# Substitutions in a nanobody against a Bacteroidota response regulator

The target is a response regulator from Bacteroidota, possibly a single domain of it.

Target sequence: MYRNTTAAKTLNCITDIKLIMDKNRIVLLADDDEDDRFIFQEALADVDPSVVFFSSNNGCEALERLGTRGFSPDIIFMDINMPVMNGIECLKKIKESKNYNKIPVIMYSTSGNDDARQECINLGANGFIQKPFSMMKMRDEIKNAMDSLSE

Starting nanobody, numbered sequentially along the chain: EVQLQASGGGLVQAGGSLRLSCAASGRIDSRYTMAWFRQAPGKEREFVTAILLANGSTSYTDSVKGRFTISRDNAKNTVYLEMNSLKPEDTAVYYCATSSNYYGSLELLPSDLQYWGQGTQVTVSS

All structures and outcomes here are computed, so each verdict comes from a prediction and not from an experiment.

## Y102H

I'm worried Y102H might wreck binding. Should I be?

Result: Yes, binding is predicted to be far worse than for the starting design, which remains the incumbent, or best design so far. In the binder's CDR3 loop, Tyr102 pairs its backbone with target Asn126 and Phe128, lies against Ile129, Asn144 and Ala145, and hydrogen-bonds to Glu141. The mutant cannot be placed reliably on the target. Histidine is smaller and more polar, so it probably cannot both fill this site and reach the glutamate.

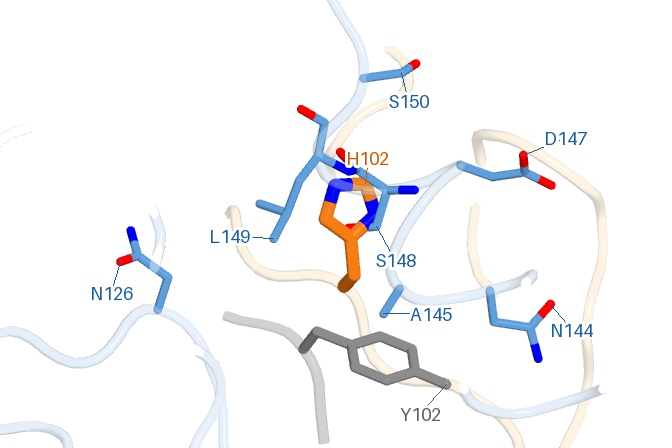
Y102H laid onto the incumbent's pose, with the old side chain gray, the new one orange and target residues, including Asn126, Asn144 and Ala145, blue. Here and below, any dashes link polar atoms that lie close in one sampled model; some don't hold up in repeat predictions, and the text doesn't count them.

## S105D

Would S105D strengthen how the binder grips the target?

Result: No, the predicted grip is much weaker. Binder Ser105 hydrogen-bonds to target Glu141 through both backbone and side chain. Aspartate would put a negative charge beside that glutamate, and repulsion may be why no convincing complex emerges.

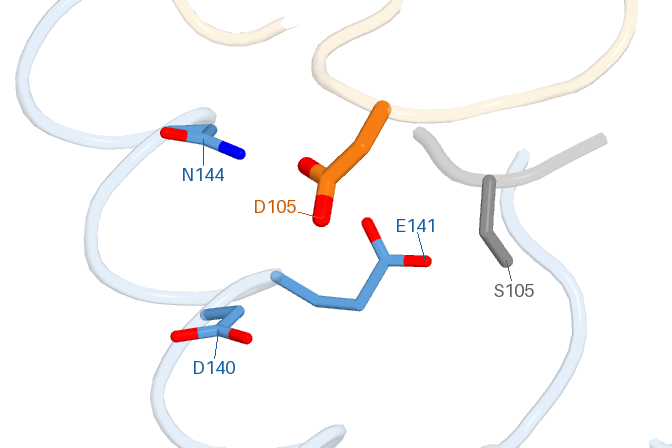
S105D overlaid on the incumbent's pose, with target Asp140, Glu141 and Asn144.

## Y103R

Would the Y103R mutant bind the target better or worse than the incumbent?

Result: Far worse, according to the prediction. The ring of binder Tyr103 rests on target Arg117, Ile121 and Phe128, whereas the mutant's position is uncertain. Arginine removes the aromatic surface and brings a positive charge near Arg117, and either could hurt.

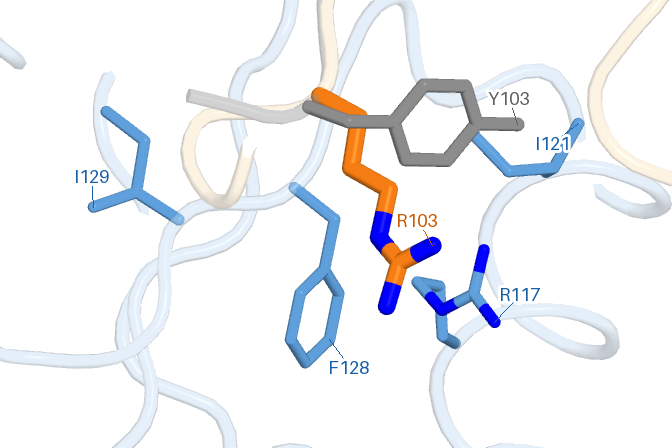
Y103R beside target Arg117, Ile121, Phe128 and Ile129.

## L52T, Y102H and Y103V

How do L52T, Y102H and Y103V together alter the interaction with the target?

Result: The modelled interaction is greatly diminished. Binder Leu52, in CDR2, normally leans on target Asn144 and Ser148. Here it shrinks along with both CDR3 tyrosines, and no dependable binding mode remains. Y102H is damaging alone and could suffice to explain the loss, so the cost of the other substitutions is unknown.

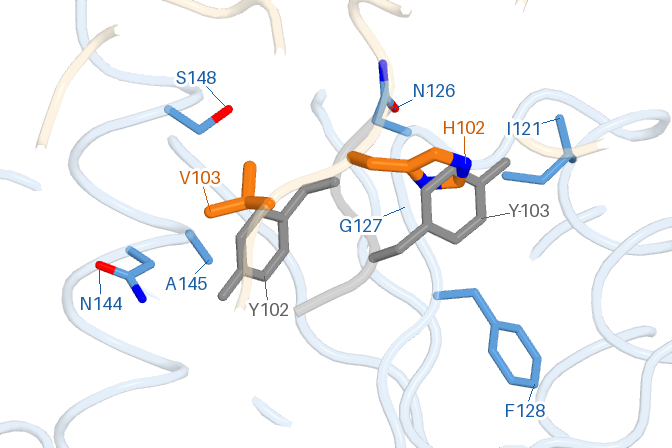
Y102H and Y103V overlaid on the incumbent's pose, near target Ile121, Asn126, Phe128 and Asn144.

## L108T

When you have a moment, could you tell me how L108T compares with the incumbent in affinity?

Result: Its predicted affinity falls far short. Binder Leu108 only grazes target Arg117, yet the threonine mutant has no trustworthy placement. The contacts do not explain this, though the leucine may help hold CDR3 in shape.

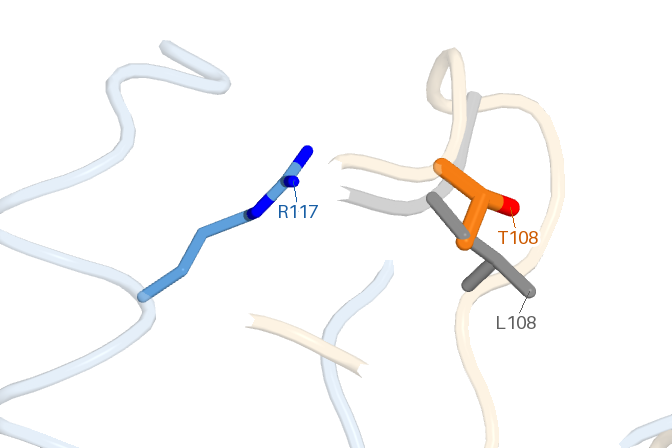
L108T with target Arg117.

## Y102K

Should I worry that Y102K might wreck binding?

Result: Yes, binding is predicted to worsen sharply, and the complex becomes uncertain. Lysine is long but flexible and charged. Although it could in principle pair with target Glu141, it probably cannot replace the flat ring that binder Tyr102 sets against target Ile129, Asn144 and Ala145.

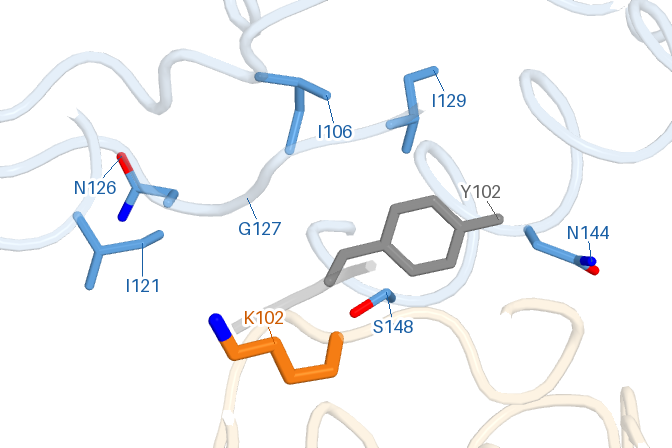
Y102K overlaid on the incumbent's pose, near target Asn126, Ile129 and Asn144.

## Y102T

Would Y102T tighten the binder's hold on the target?

Result: No, the computed hold is far weaker, with no clear docking position. Threonine keeps a hydroxyl and generally suits a strand-like backbone, but it is much shorter than binder Tyr102. It likely leaves target Ile129 and Ala145 uncovered and Glu141 out of reach.

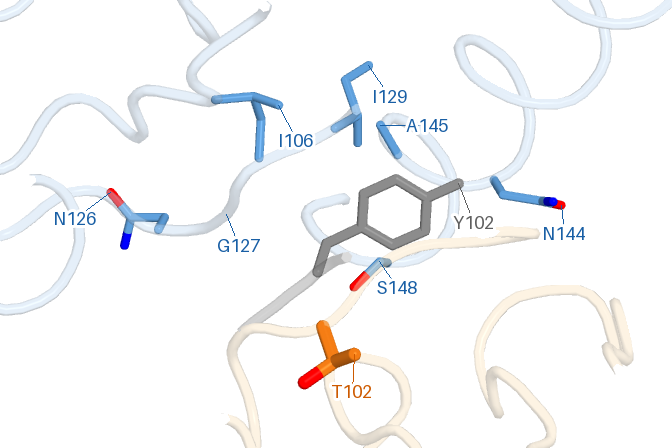
Y102T overlaid on the incumbent's pose, near target Asn126, Ile129, Asn144 and Ala145.

## S57Q, Y103K and L106D

Would a mutant with S57Q, Y103K and L106D bind better or worse than the incumbent?

Result: It is expected to bind far worse. In the incumbent, binder Ser57 hydrogen-bonds to target Asn144, and binder Leu106 nestles against target Arg117, Phe128, Ile129 and Gln130. The mutant finds no reliable fit. Placing charges at binder positions 103 and 106 plausibly spoils the nonpolar packing around target Phe128, but no single substitution can be blamed.

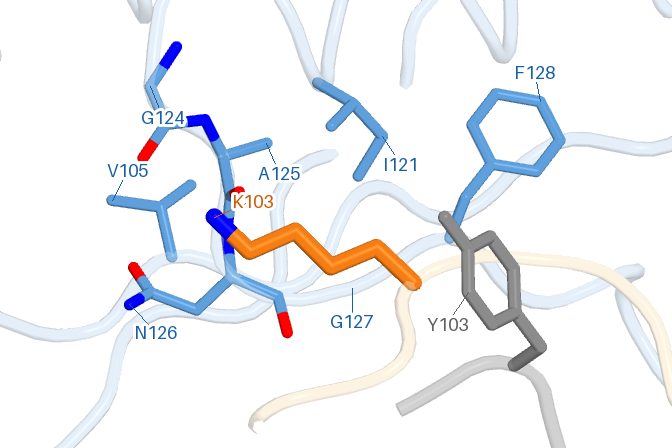
Y103K overlaid on the incumbent's pose, near target Ile121, Asn126 and Phe128.

## L52I, Y103L and L106I

What do L52I, Y103L and L106I do to the interaction?

Result: The predicted interaction is greatly diminished, and the binder's placement is in doubt. All the new side chains are hydrophobic, which suggests that greasiness alone is not enough. Losing the ring beside target Ile121 could matter, as could the altered branching at binder positions 52 and 106, but this mutant does not separate them.

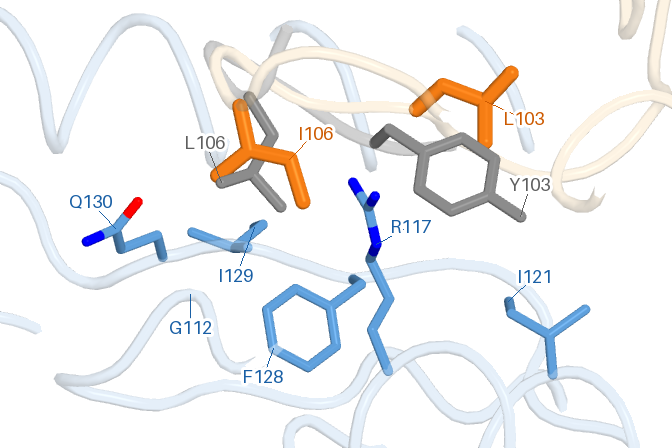
L106I and Y103L near target Arg117, Ile121, Phe128 and Gln130.

## Y103F

Could you tell me how the Y103F mutant compares with the incumbent in affinity?

Result: It is predicted to outperform the incumbent and takes its place, so Y103F is carried forward. Binder Phe103 touches target Arg117, Ile121 and Phe128 just as tyrosine does, so the contacts alone do not explain the gain. One possibility is that the ring suits this largely nonpolar patch, while the hydroxyl gives up water without finding a partner.

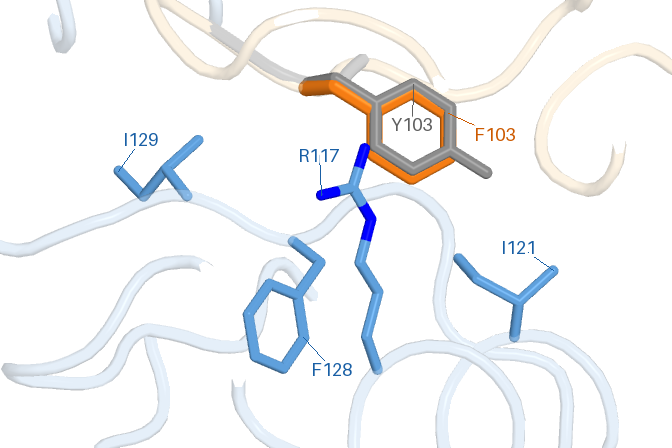
Y103F beside target Arg117, Ile121, Phe128 and Ile129.

## S100L

I'm concerned that S100L could ruin binding. Should I be?

Result: Yes, predicted binding is much worse. Binder Ser100 just brushes target Asn126, and leucine makes no lasting contact with the target. So small a change in contacts hardly accounts for the drop; the larger side chain may disturb the conformation of CDR3.

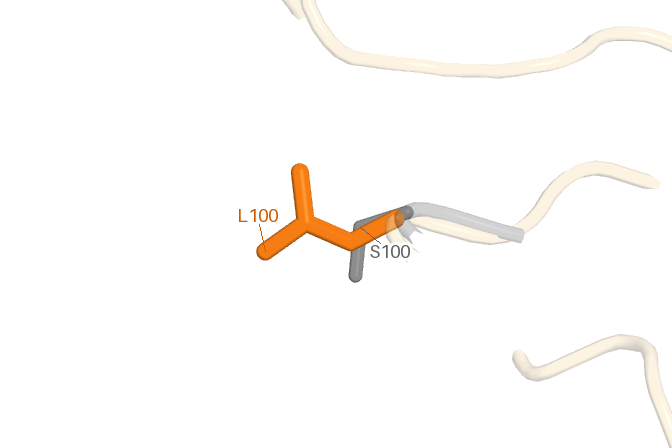
S100L, with no target residue near enough to be drawn.

## Y102L, F103V and L106A

Would Y102L, F103V and L106A together strengthen the grip?

Result: No, the modelled grip weakens severely, leaving no credible bound arrangement. The binder loses its rings at 102 and 103 and most of its side chain at 106. That probably strips away much of the packing around target Ile121, Phe128 and Ile129, although each substitution's share is unknown.

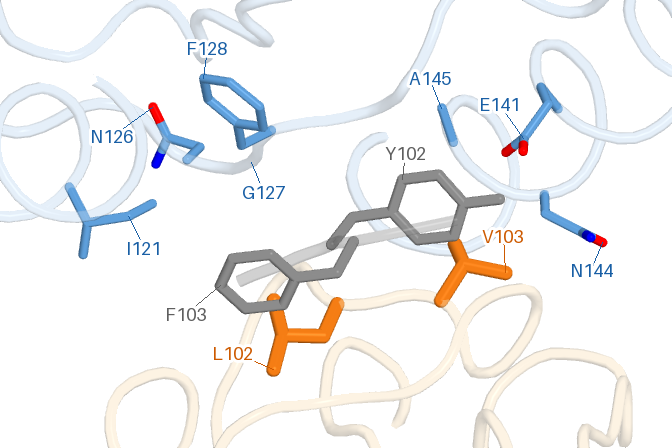
Y102L and F103V overlaid on the incumbent's pose, near target Ile121, Phe128, Glu141 and Asn144.

## L109Y

Would the L109Y mutant bind better or worse than the incumbent?

Result: Neither; predicted binding is about the same, and leucine stays. In the incumbent, binder Leu109 lies against target Arg117, while tyrosine also reaches Asp114. The position appears to have room for a larger residue, but the added contact brings no evident benefit.

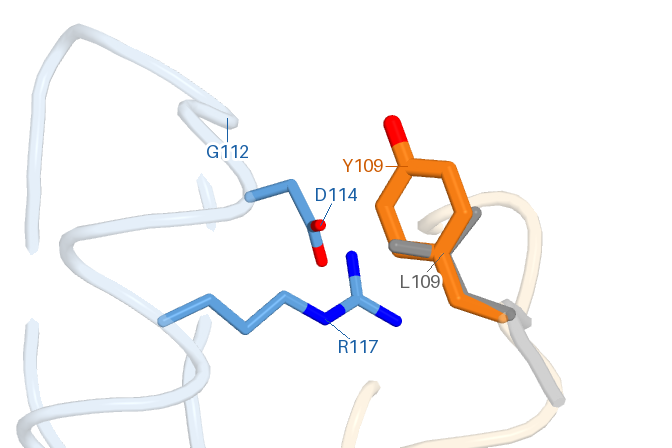
L109Y with target Gly112, Asp114 and Arg117.

## L113M

How does L113M alter the interaction between binder and target?

Result: It leaves the predicted strength essentially unaltered and is not kept. Neither leucine nor methionine at binder position 113 touches the target consistently, which fits a neutral swap. Elsewhere, binder Arg31 picks up a contact with target Glu151, to no apparent advantage.

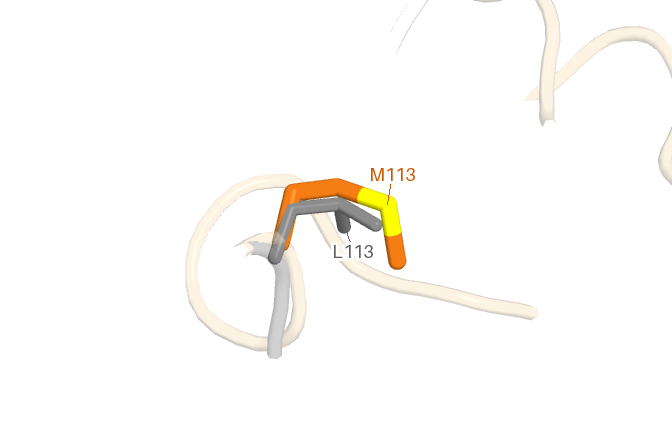
L113M, with no target residue within drawing range.

## F103Q

When you have a moment, how does F103Q compare with the incumbent in affinity?

Result: Its computed affinity falls far short, and its orientation on the target is unresolved. Glutamine offers a flexible, polar amide where binder Phe103 presents a ring to target Arg117, Ile121 and Phe128. Taken with Y103R, this suggests that the patch prefers an aromatic face.

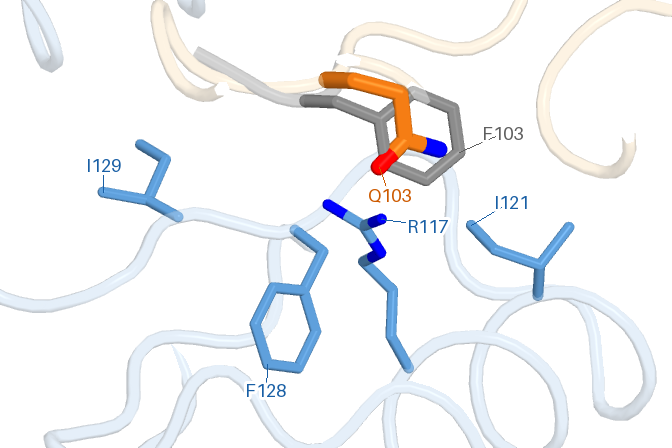
F103Q beside target Arg117, Ile121, Phe128 and Ile129.

## S30G, N101G and S105G

I'm worried that S30G, N101G and S105G might wreck binding. Should I be?

Result: No, they are predicted to enhance it, and this mutant becomes the incumbent. Binder Ser30 has no stable contact, while Gly30 lightly touches target Ser148. Binder Asn101 rests on target Ile121 and Asn126, while Gly101 only skims Asn126. Binder Gly105 loses serine's side-chain hydrogen bond to target Glu141 but keeps the backbone one.

Nearby, binder Gly104 gains backbone pairing with target Phe128, and binder Tyr102 adds packing against target Glu141 and a hydrogen bond to Asn144. In exchange, binder Phe103 loses contact with target Phe128, and binder Glu107 loses its backbone hydrogen bond to target Arg117. Glycine's freedom may let CDR3 settle more closely along the target strand, but the credit belongs to the substitutions as a group.

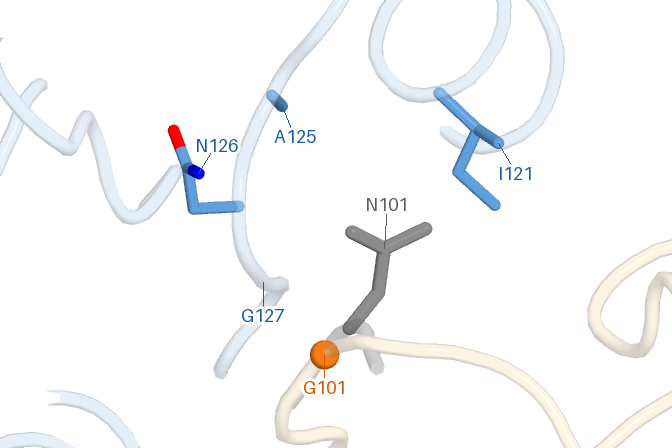
N101G with target Ile121, Ala125, Asn126 and Gly127.

## R31T, G101N and L106E

Would R31T, G101N and L106E give the binder a firmer grip?

Result: No, the expected grip is far weaker, and no well-defined complex is predicted. In the incumbent, binder Arg31 touches target Glu151, and binder Leu106 sits against target Arg117, Phe128 and Gln130. G101N restores a residue that earlier incumbents accommodate. A charge at 106 is a plausible culprit, echoing the mutant containing L106D, but neither acidic substitution is tested alone.

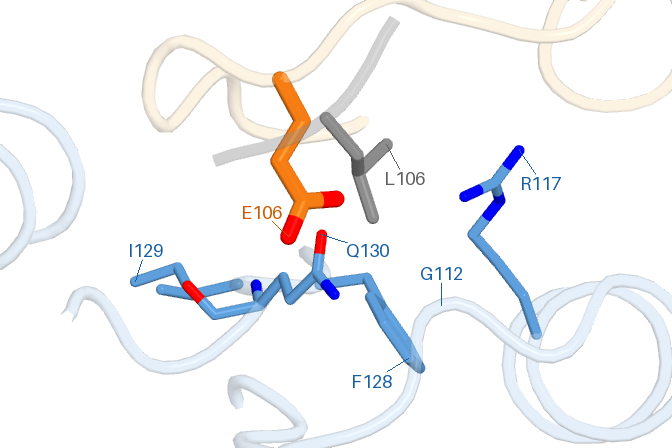
L106E overlaid on the incumbent's pose, near target Arg117, Phe128 and Gln130.

## G101L

Would the G101L mutant bind the target better or worse than the incumbent?

Result: Better, by prediction, and G101L is kept. Where binder Gly101 scarcely meets target Asn126, leucine lies against both Asn126 and Ile121. Binder Phe103 also regains packing with target Arg117 and Phe128. Some packing is lost, between binder Tyr102 and target Glu141 and between binder Asp112 and target Arg117 and Ile121. Leucine probably helps by extending the nonpolar cover over Ile121.

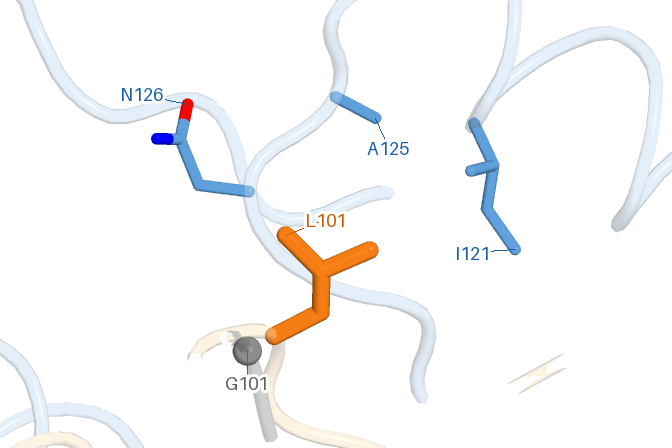
G101L with target Ile121, Ala125 and Asn126.

## S30G, N101L, Y103F and S105G

Which design comes out best overall?

The G101L mutant does, differing from the start by S30G, N101L, Y103F and S105G. It is predicted to bind far better than the starting nanobody, and its interface is modelled with confidence.

Final sequence: EVQLQASGGGLVQAGGSLRLSCAASGRIDGRYTMAWFRQAPGKEREFVTAILLANGSTSYTDSVKGRFTISRDNAKNTVYLEMNSLKPEDTAVYYCATSSLYFGGLELLPSDLQYWGQGTQVTVSS

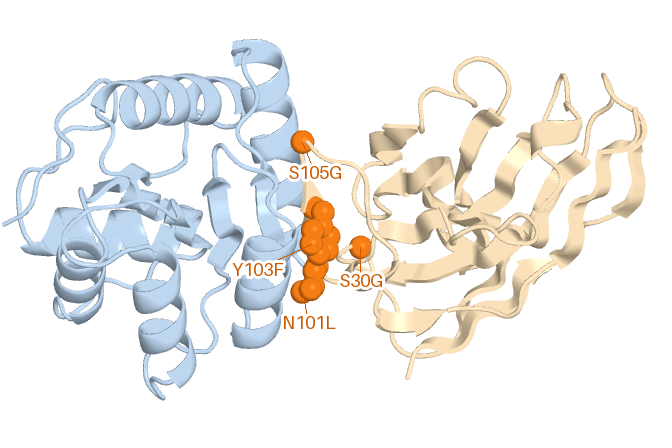
The whole final complex, with the target pale blue, the binder pale orange and the side chains that differ from the start as orange spheres.

What does this target want from a binder?

The predictions favor a CDR3 whose backbone, at Tyr102 and Gly104, pairs with the target's at Asn126, Phe128 and Gln130. They favor tyrosine at binder position 102, where it combines ring packing with hydrogen bonding; histidine, lysine and threonine all fare far worse. Around target Ile121 and Phe128, they favor phenylalanine at 103 and leucine at 101. Leucine at 106 and glycine at 30 and 105 belong to the best design too, although the evidence for them comes only from combined substitutions.

Around this core, binder Leu52, Ala54, Asn55 and Ser57 meet the target helix bearing Asn144, Asp147 and Ser148. At another helix, binder Ser111 hydrogen-bonds to target Gln118 and binder Asp112 forms a salt bridge with target Arg117. None of these binder residues is varied alone. Tyrosine at binder position 109 and methionine at 113 are tolerated without predicted gain.

The predictions argue against losing the ring at 102 or 103, placing aspartate at 105 beside target Glu141 and, less certainly, putting an acid at 106. They also favor keeping binder Ser100 and Leu108, which hardly touch the target yet prove costly to replace with leucine and threonine, respectively.